# Exploring minibinder variants against Gene 61 protein

The target is Gene 61 protein from a Mycobacterium phage.

Target sequence: MRRVLITGSRVWKDRTTVWDALADELHRSPYGLVVVHGGARGADDIADRWAWGMRQEGFNVTPELHRADWEWHGKKAGVLRNIEMVRAGADVCLAFPLGRSVGTRHCMREAQKAGIPVINFGDKP

Starting binder sequence: SKNYEGIKFSEKEAEELFKKLIVKFEKGTRKLTGELAELLEKAEQYIYTAKDGESPVFPAIYTLFQLLKKKVSQ

All structures and outcomes here are computed predictions, and none has been measured in the lab.

## 1. Val57Ile and Phe58His

Engineered into the starting binder, our first template, Val57Ile and Phe58His are predicted to loosen binding greatly. Both sit in the binder's third helix. Ile57 rests against target Glu57, as valine does. Phe58 touches target Arg15 and Trp19, whereas the smaller, more polar histidine reaches only Trp19. Poorer cover for this patch is a plausible cause, although the paired edits cannot be separated. The template stays.

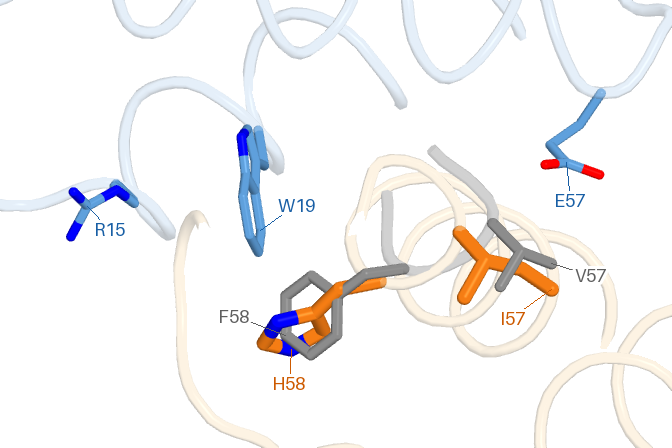
Phe58His and Val57Ile, with old side chains in gray, new ones in orange, and target Arg15, Trp19 and Glu57 in blue. The close-ups each come from a single predicted structure, whose polar contacts are dashed; the text counts only contacts that most of the models share.

## 2. Ile22Phe and Glu54Ala

Modeled here are Ile22Phe and Glu54Ala, which appear to leave binding about the same. In the binder's first helix, either hydrophobic side chain at position 22 leans on target Phe59. Binder position 54, in a loop, only grazes target Arg49 before and after, so there may be little to lose. Neither edit is kept.

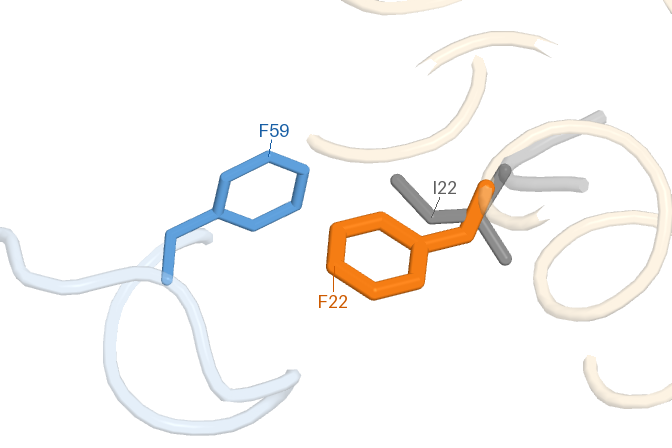
Ile22Phe beside target Phe59.

## 3. Phe18Asn and Val57Tyr

For Phe18Asn with Val57Tyr, the prediction is essentially no effect. Phe18, in the binder's first helix, lies against target Glu57 and Phe59. Asparagine gives up the aromatic contact but hydrogen bonds to Glu57, which binder Tyr57 also touches. Binder Phe25 now meets target Phe59, so gains may offset losses. The template is unchanged.

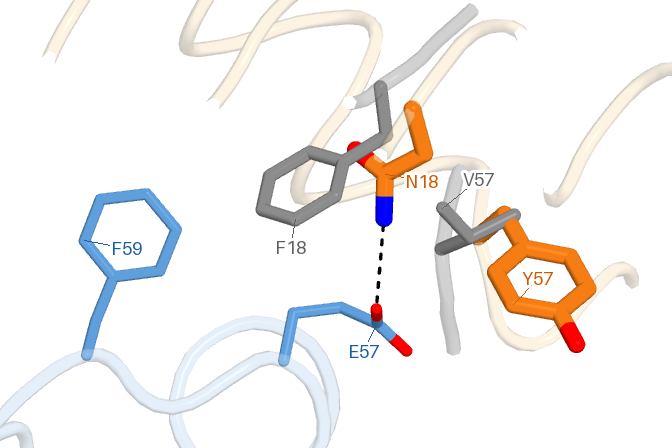
Phe18Asn and Val57Tyr with target Glu57 and Phe59.

## 4. Phe18Leu and Gly53Lys

With Phe18Leu and Gly53Lys installed, the design is expected to be an inferior binder. Leu18 keeps target Glu57 but loses Phe59, and unlike asparagine its side chain offers no hydrogen bond in return, which might matter. Binder Pro56 and Val57 also lose contacts. In the binder's loop, Lys53 takes over from Lys51 the backbone hydrogen bond to target Arg15. Neither edit can be blamed alone, and the pair is dropped.

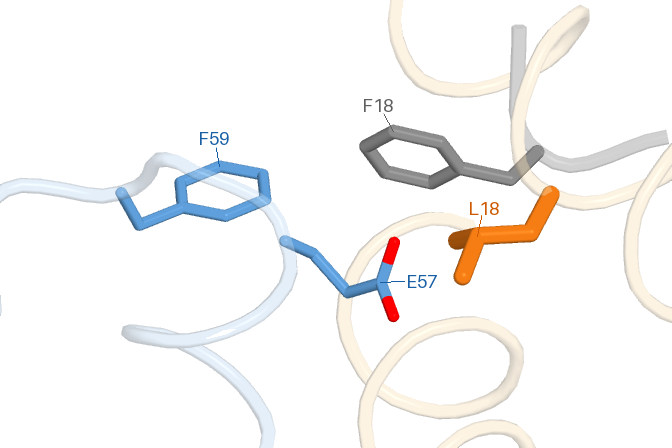
Phe18Leu next to target Glu57 and Phe59.

## 5. Pro59Ile

Built into the template, Pro59Ile is predicted to tighten binding. Proline, in the binder's third helix, contacts target Trp19, Trp50 and Gly53. Isoleucine keeps both tryptophans and trades the glycine for Met54, so its branched side chain probably fills this hydrophobic patch more fully. Nearby, binder Pro56 picks up target Gly53 and Glu57, and the backbone bond to target Arg15 moves from Lys51 to the binder's own Gly53. This variant becomes the template.

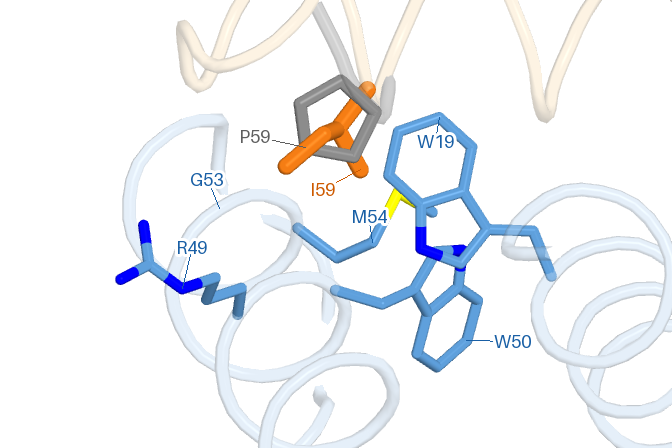
Pro59Ile among target Trp19, Arg49, Trp50, Gly53 and Met54.

## 6. Leu67Val and Lys71Arg

This model carries Leu67Val and Lys71Arg, and together they appear to enhance binding. Both lie late in the binder's third helix. Val67 touches target Ala23 and His27, as leucine does, while Arg71 only brushes His27 and Pro30.

The clearer change is at binder Phe25, which gains target Leu26, Pro30 and Phe59. Perhaps the smaller valine lets the first helix settle closer, though the credit belongs to the pair. Both edits join the template.

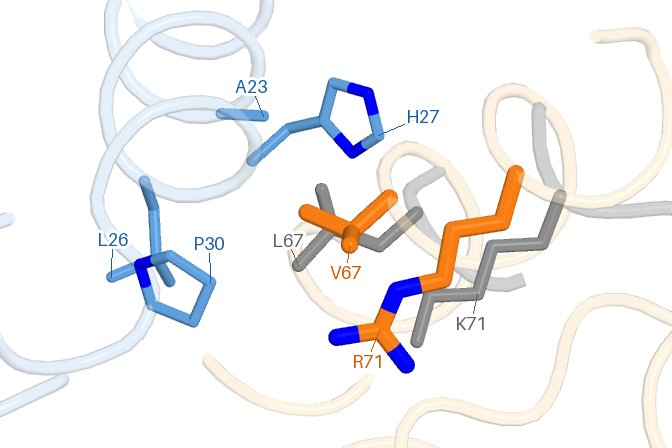
Leu67Val and Lys71Arg with target Ala23, Leu26, His27 and Pro30.

## 7. Ile22Arg and Ile59Tyr

The computed verdict on Ile22Arg plus Ile59Tyr is neutral. Arg22 exchanges contact with target Phe59 for hydrogen bonds to the backbone of Glu57 and Gly58. Tyr59 retains isoleucine's partners and adds target Arg49 and Gly53, but binder Thr63 no longer nestles against target Trp50. Reaching more residues need not make a better interface, and the template stands.

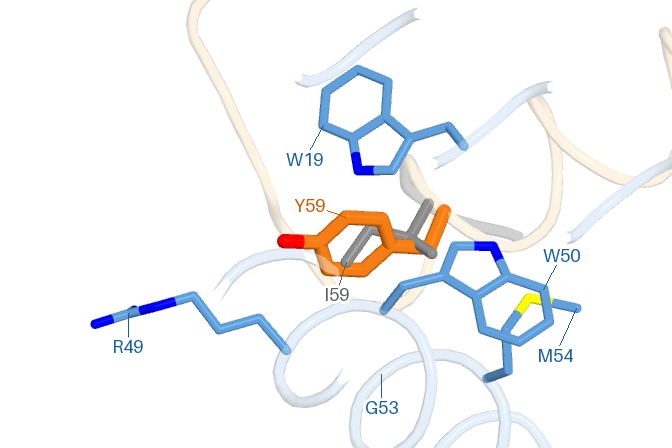
Ile59Tyr among target Trp19, Arg49, Trp50, Gly53 and Met54.

## 8. Pro56Ser and Val57Arg

With Pro56Ser and Val57Arg in place, the design is predicted to be an equivalent binder. At the start of the third helix, Ser56 keeps proline's contacts and hydrogen bonds to target Glu57. Arg57 adds a salt bridge and a backbone bond to that glutamate, while binder Phe18 loses touch with it. The new polar bonds may only repay the cost of displacing water. Neither edit is adopted.

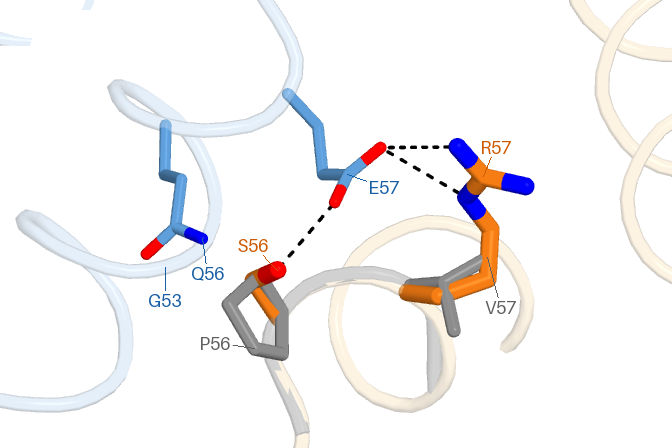
Pro56Ser and Val57Arg facing target Gly53, Gln56 and Glu57.

## 9. Val57His and Thr63Ile

Introduced into the template, Val57His and Thr63Ile weaken predicted binding. Thr63, midway along the binder's third helix, hydrogen bonds to target Trp50 while touching Ala23 and Met54. Isoleucine has no hydroxyl and loses Trp50 altogether. The binder also docks differently, with His57 now bonding to target Asp20. Threonine's bond may help hold the helix in register, but either edit could drive the shift. Both are discarded.

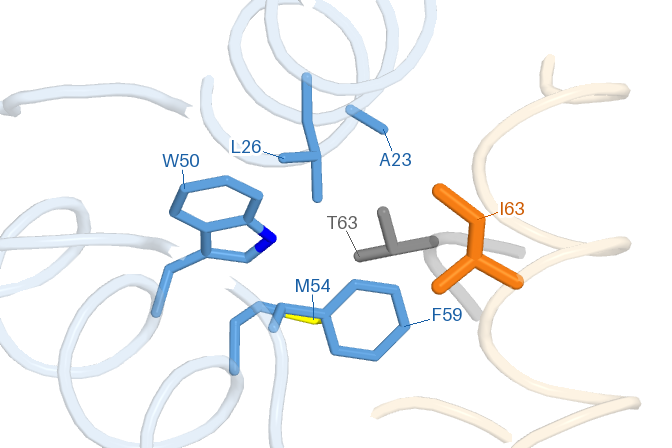
Thr63Ile with target Ala23, Leu26, Trp50, Met54 and Phe59.

## 10. Lys51Ser and Gln74His

The modeled edits are Lys51Ser and Gln74His, and binding appears largely unaffected. In the binder's loops, Lys51 skims target Arg15 and the terminal Gln74 hydrogen bonds to target His27. Neither replacement holds a lasting contact, which suggests that these peripheral interactions contribute little. The template is retained.

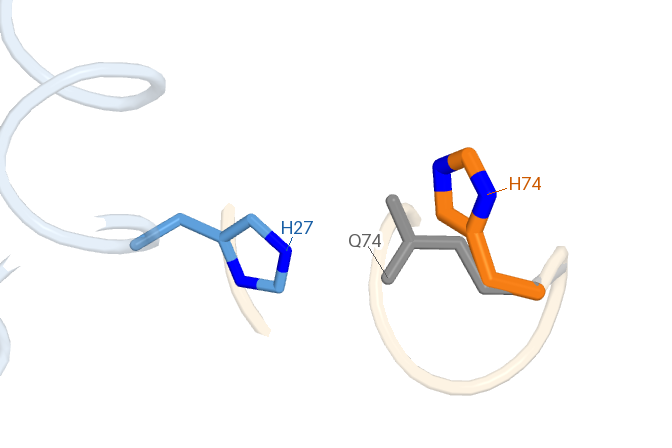
Gln74His near target His27.

## 11. Thr29Val

For Thr29Val, the forecast is no real effect on binding. The edit replaces a hydroxyl with a methyl group in a binder loop. Neither side chain makes sustained contact with the target, which probably explains the indifference. Thr29 stays.

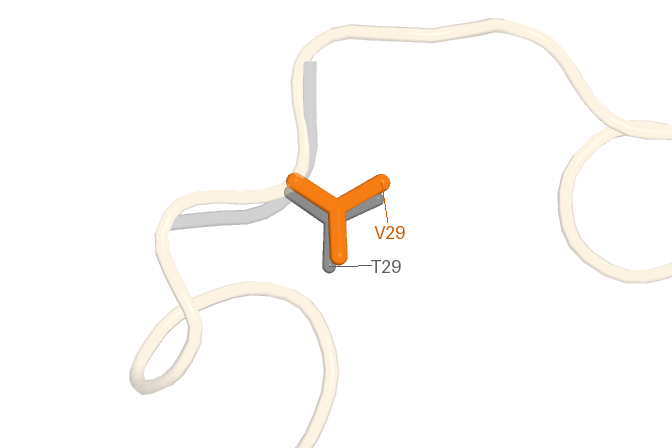
Thr29Val, with no target residue close enough to draw.

## 12. Gly53Lys and Gln74Glu

Carrying Gly53Lys and Gln74Glu, the design is expected to be a slightly superior binder. Lys53 preserves glycine's backbone hydrogen bond to target Arg15, and Glu74 preserves glutamine's bond to target His27, so the contacts do not explain the small gain. Since Gly53Lys is tolerated here, Phe18Leu looks the likelier liability in variant 4, although the templates differ. Both Gly53Lys and Gln74Glu are carried forward.

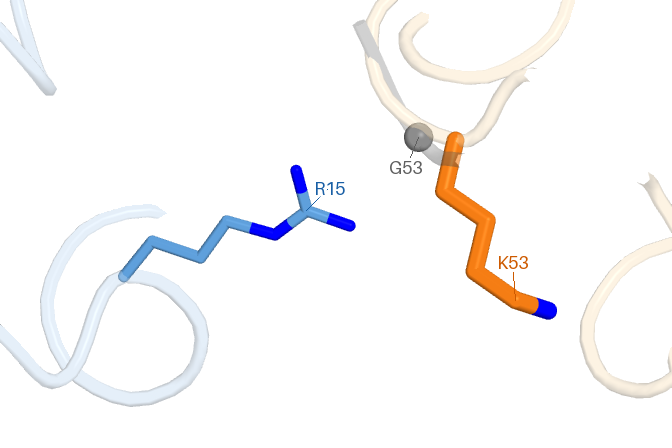
Gly53Lys beside target Arg15.

## 13. Ile22Leu and Val57Arg

Added to the template, Ile22Leu and Val57Arg are predicted to preserve binding. Leucine takes over isoleucine's hydrophobic contact with target Phe59. Arg57 again forms a salt bridge with target Glu57, and binder Glu15 no longer sits near that like charge. As in variant 8, an attractive-looking charge pair comes with no net benefit. The template stays as it is.

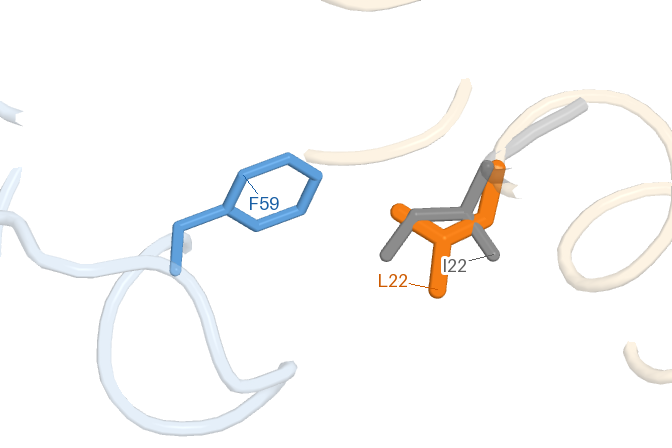
Ile22Leu against target Phe59.

## 14. Ala60Met

Modeled on its own, Ala60Met appears to impair binding severely. Ala60, in the binder's third helix, sits against target Glu57. Methionine also reaches target Gly53 and Met54, but binder Phe18 and Ile22 both come away from target Phe59. The likely problem is crowding: where helices approach closely, a long side chain can wedge them out of position even as it adds contacts. Alanine is kept.

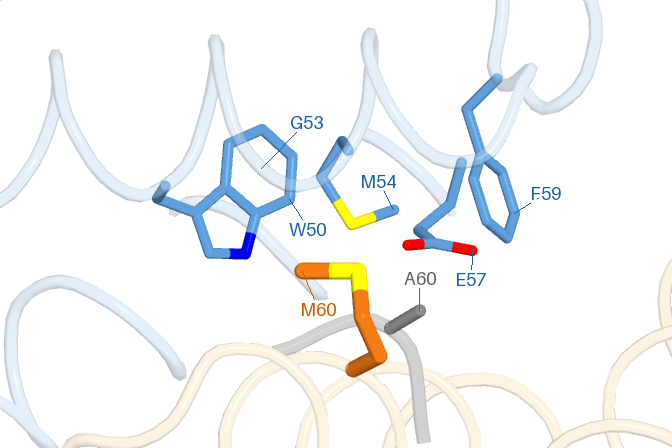
Ala60Met among target Trp50, Gly53, Met54, Glu57 and Phe59.

## 15. Phe58Lys and Arg71Asn

The prediction for Phe58Lys with Arg71Asn is unfavorable. Binder Phe58 lies against target Trp19, whereas lysine finds no stable partner. Asn71 gains a hydrogen bond to target His27, but binder Lys53 loses its backbone bond to target Arg15. Read alongside variant 1, this suggests that position 58 needs a large, mostly nonpolar ring, though neither variant isolates it. The edits are dropped.

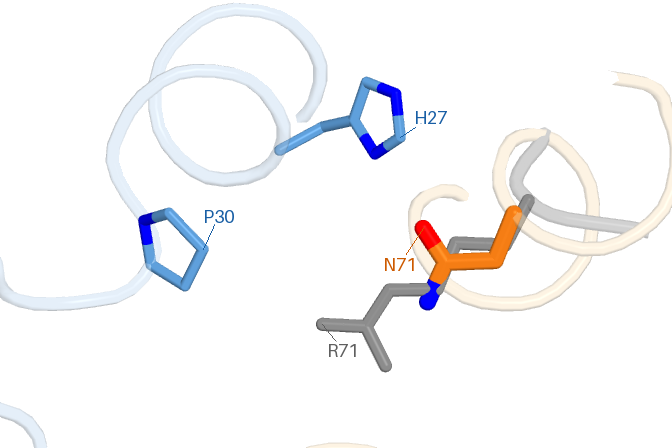
Arg71Asn near target His27 and Pro30.

## 16. Phe58Tyr and Gln66Lys

With Phe58Tyr and Gln66Lys installed, the design is computed to bind about as well as the template. Tyrosine maintains the ring contact with target Trp19, consistent with the proposed preference at position 58. Further along the helix, Lys66 turns glutamine's glancing contact with target Asp20 into a salt bridge, without evident reward. The template does not change.

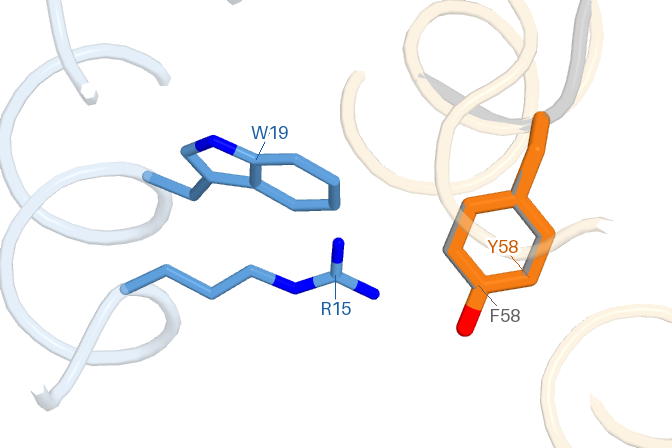
Phe58Tyr with target Arg15 and Trp19.

## 17. Val67Leu and Lys70Tyr

Engineered into the template, Val67Leu and Lys70Tyr are predicted to loosen binding. Tyr70 still touches target Asp24 and His27 and adds Ala23, but cannot replace lysine's salt bridge to Asp24. Leu67 swaps target Ala23 for Leu26, while binder Phe25 loses target Leu26 and Pro30, partly undoing the gains of variant 6. The lost charge, the added bulk or both could be responsible. Neither edit is kept.

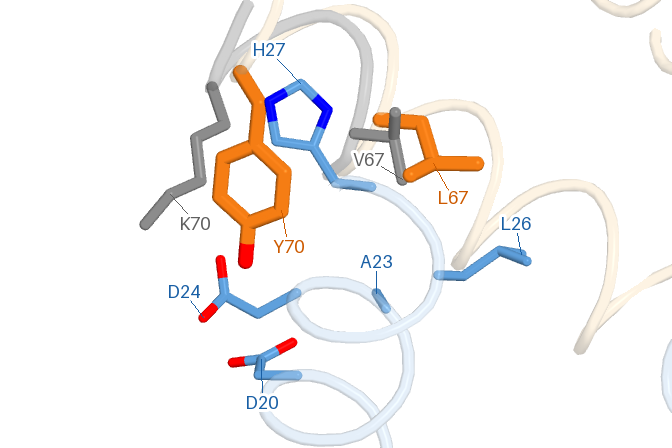
Lys70Tyr and Val67Leu with target Asp20, Ala23, Asp24, Leu26 and His27.

## 18. Glu5Gly

Here the modeled edit is Glu5Gly, and it appears to leave binding much as before. This loop position near the binder's N-terminus has no persistent target contact with either residue, so removing its charge probably matters little to the interface. Glu5 remains.

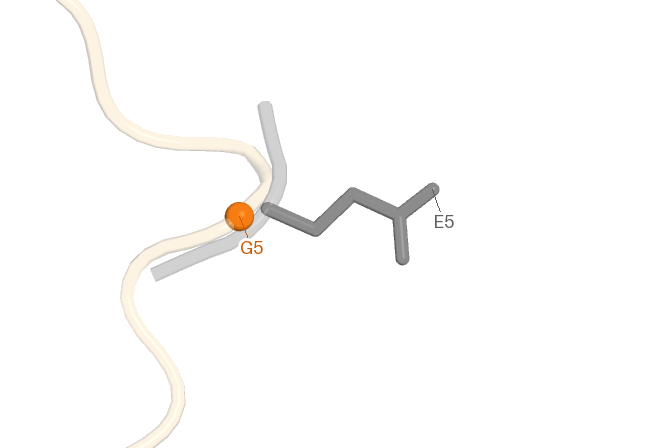
Glu5Gly, with no target residue near enough to show.

## The best design and what this target wants

The best design is variant 12, which combines Gly53Lys, Pro59Ile, Leu67Val, Lys71Arg and Gln74Glu. It is predicted to bind far better than the start, and its interface is modeled with confidence.

Final binder sequence: SKNYEGIKFSEKEAEELFKKLIVKFEKGTRKLTGELAELLEKAEQYIYTAKDKESPVFIAIYTLFQVLKKRVSE

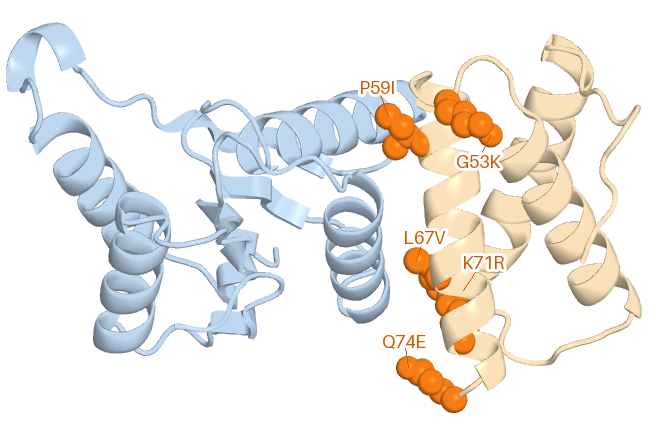
The whole final complex, with the target in pale blue, the binder in pale orange and side chains that differ from the start as orange spheres.

The predictions favor an interface carried by the binder's third helix, with side chains sized to fit. Position 58 suits phenylalanine or tyrosine against target Trp19. Position 59 prefers isoleucine to proline against target Trp19, Trp50 and Met54, the only gain traced to a single edit, and also seems to accept tyrosine. Position 60 is best kept small. The favored designs also have Thr63 hydrogen bonded to target Trp50, a compact Val67 by target Ala23 and His27, and Lys70 paired with target Asp24, though this evidence comes from paired edits.

Binder Phe18, Ile22, Phe25 and Leu64 gather around target Phe59, with position 22 tolerating varied chemistry, and binder Tyr62 bonds to target Asp20. Phe25, Tyr62 and Leu64 are never edited, so their importance is inferred from contacts alone.

The models argue against bulk at binder position 60 and, less directly, against histidine or lysine at 58, leucine at 18, and removing the hydroxyl at 63 or the charge at 70. Extra salt bridges from positions 57 and 66 bring no clear predicted gain. On this surface, a snug fit appears to count for more than added contacts.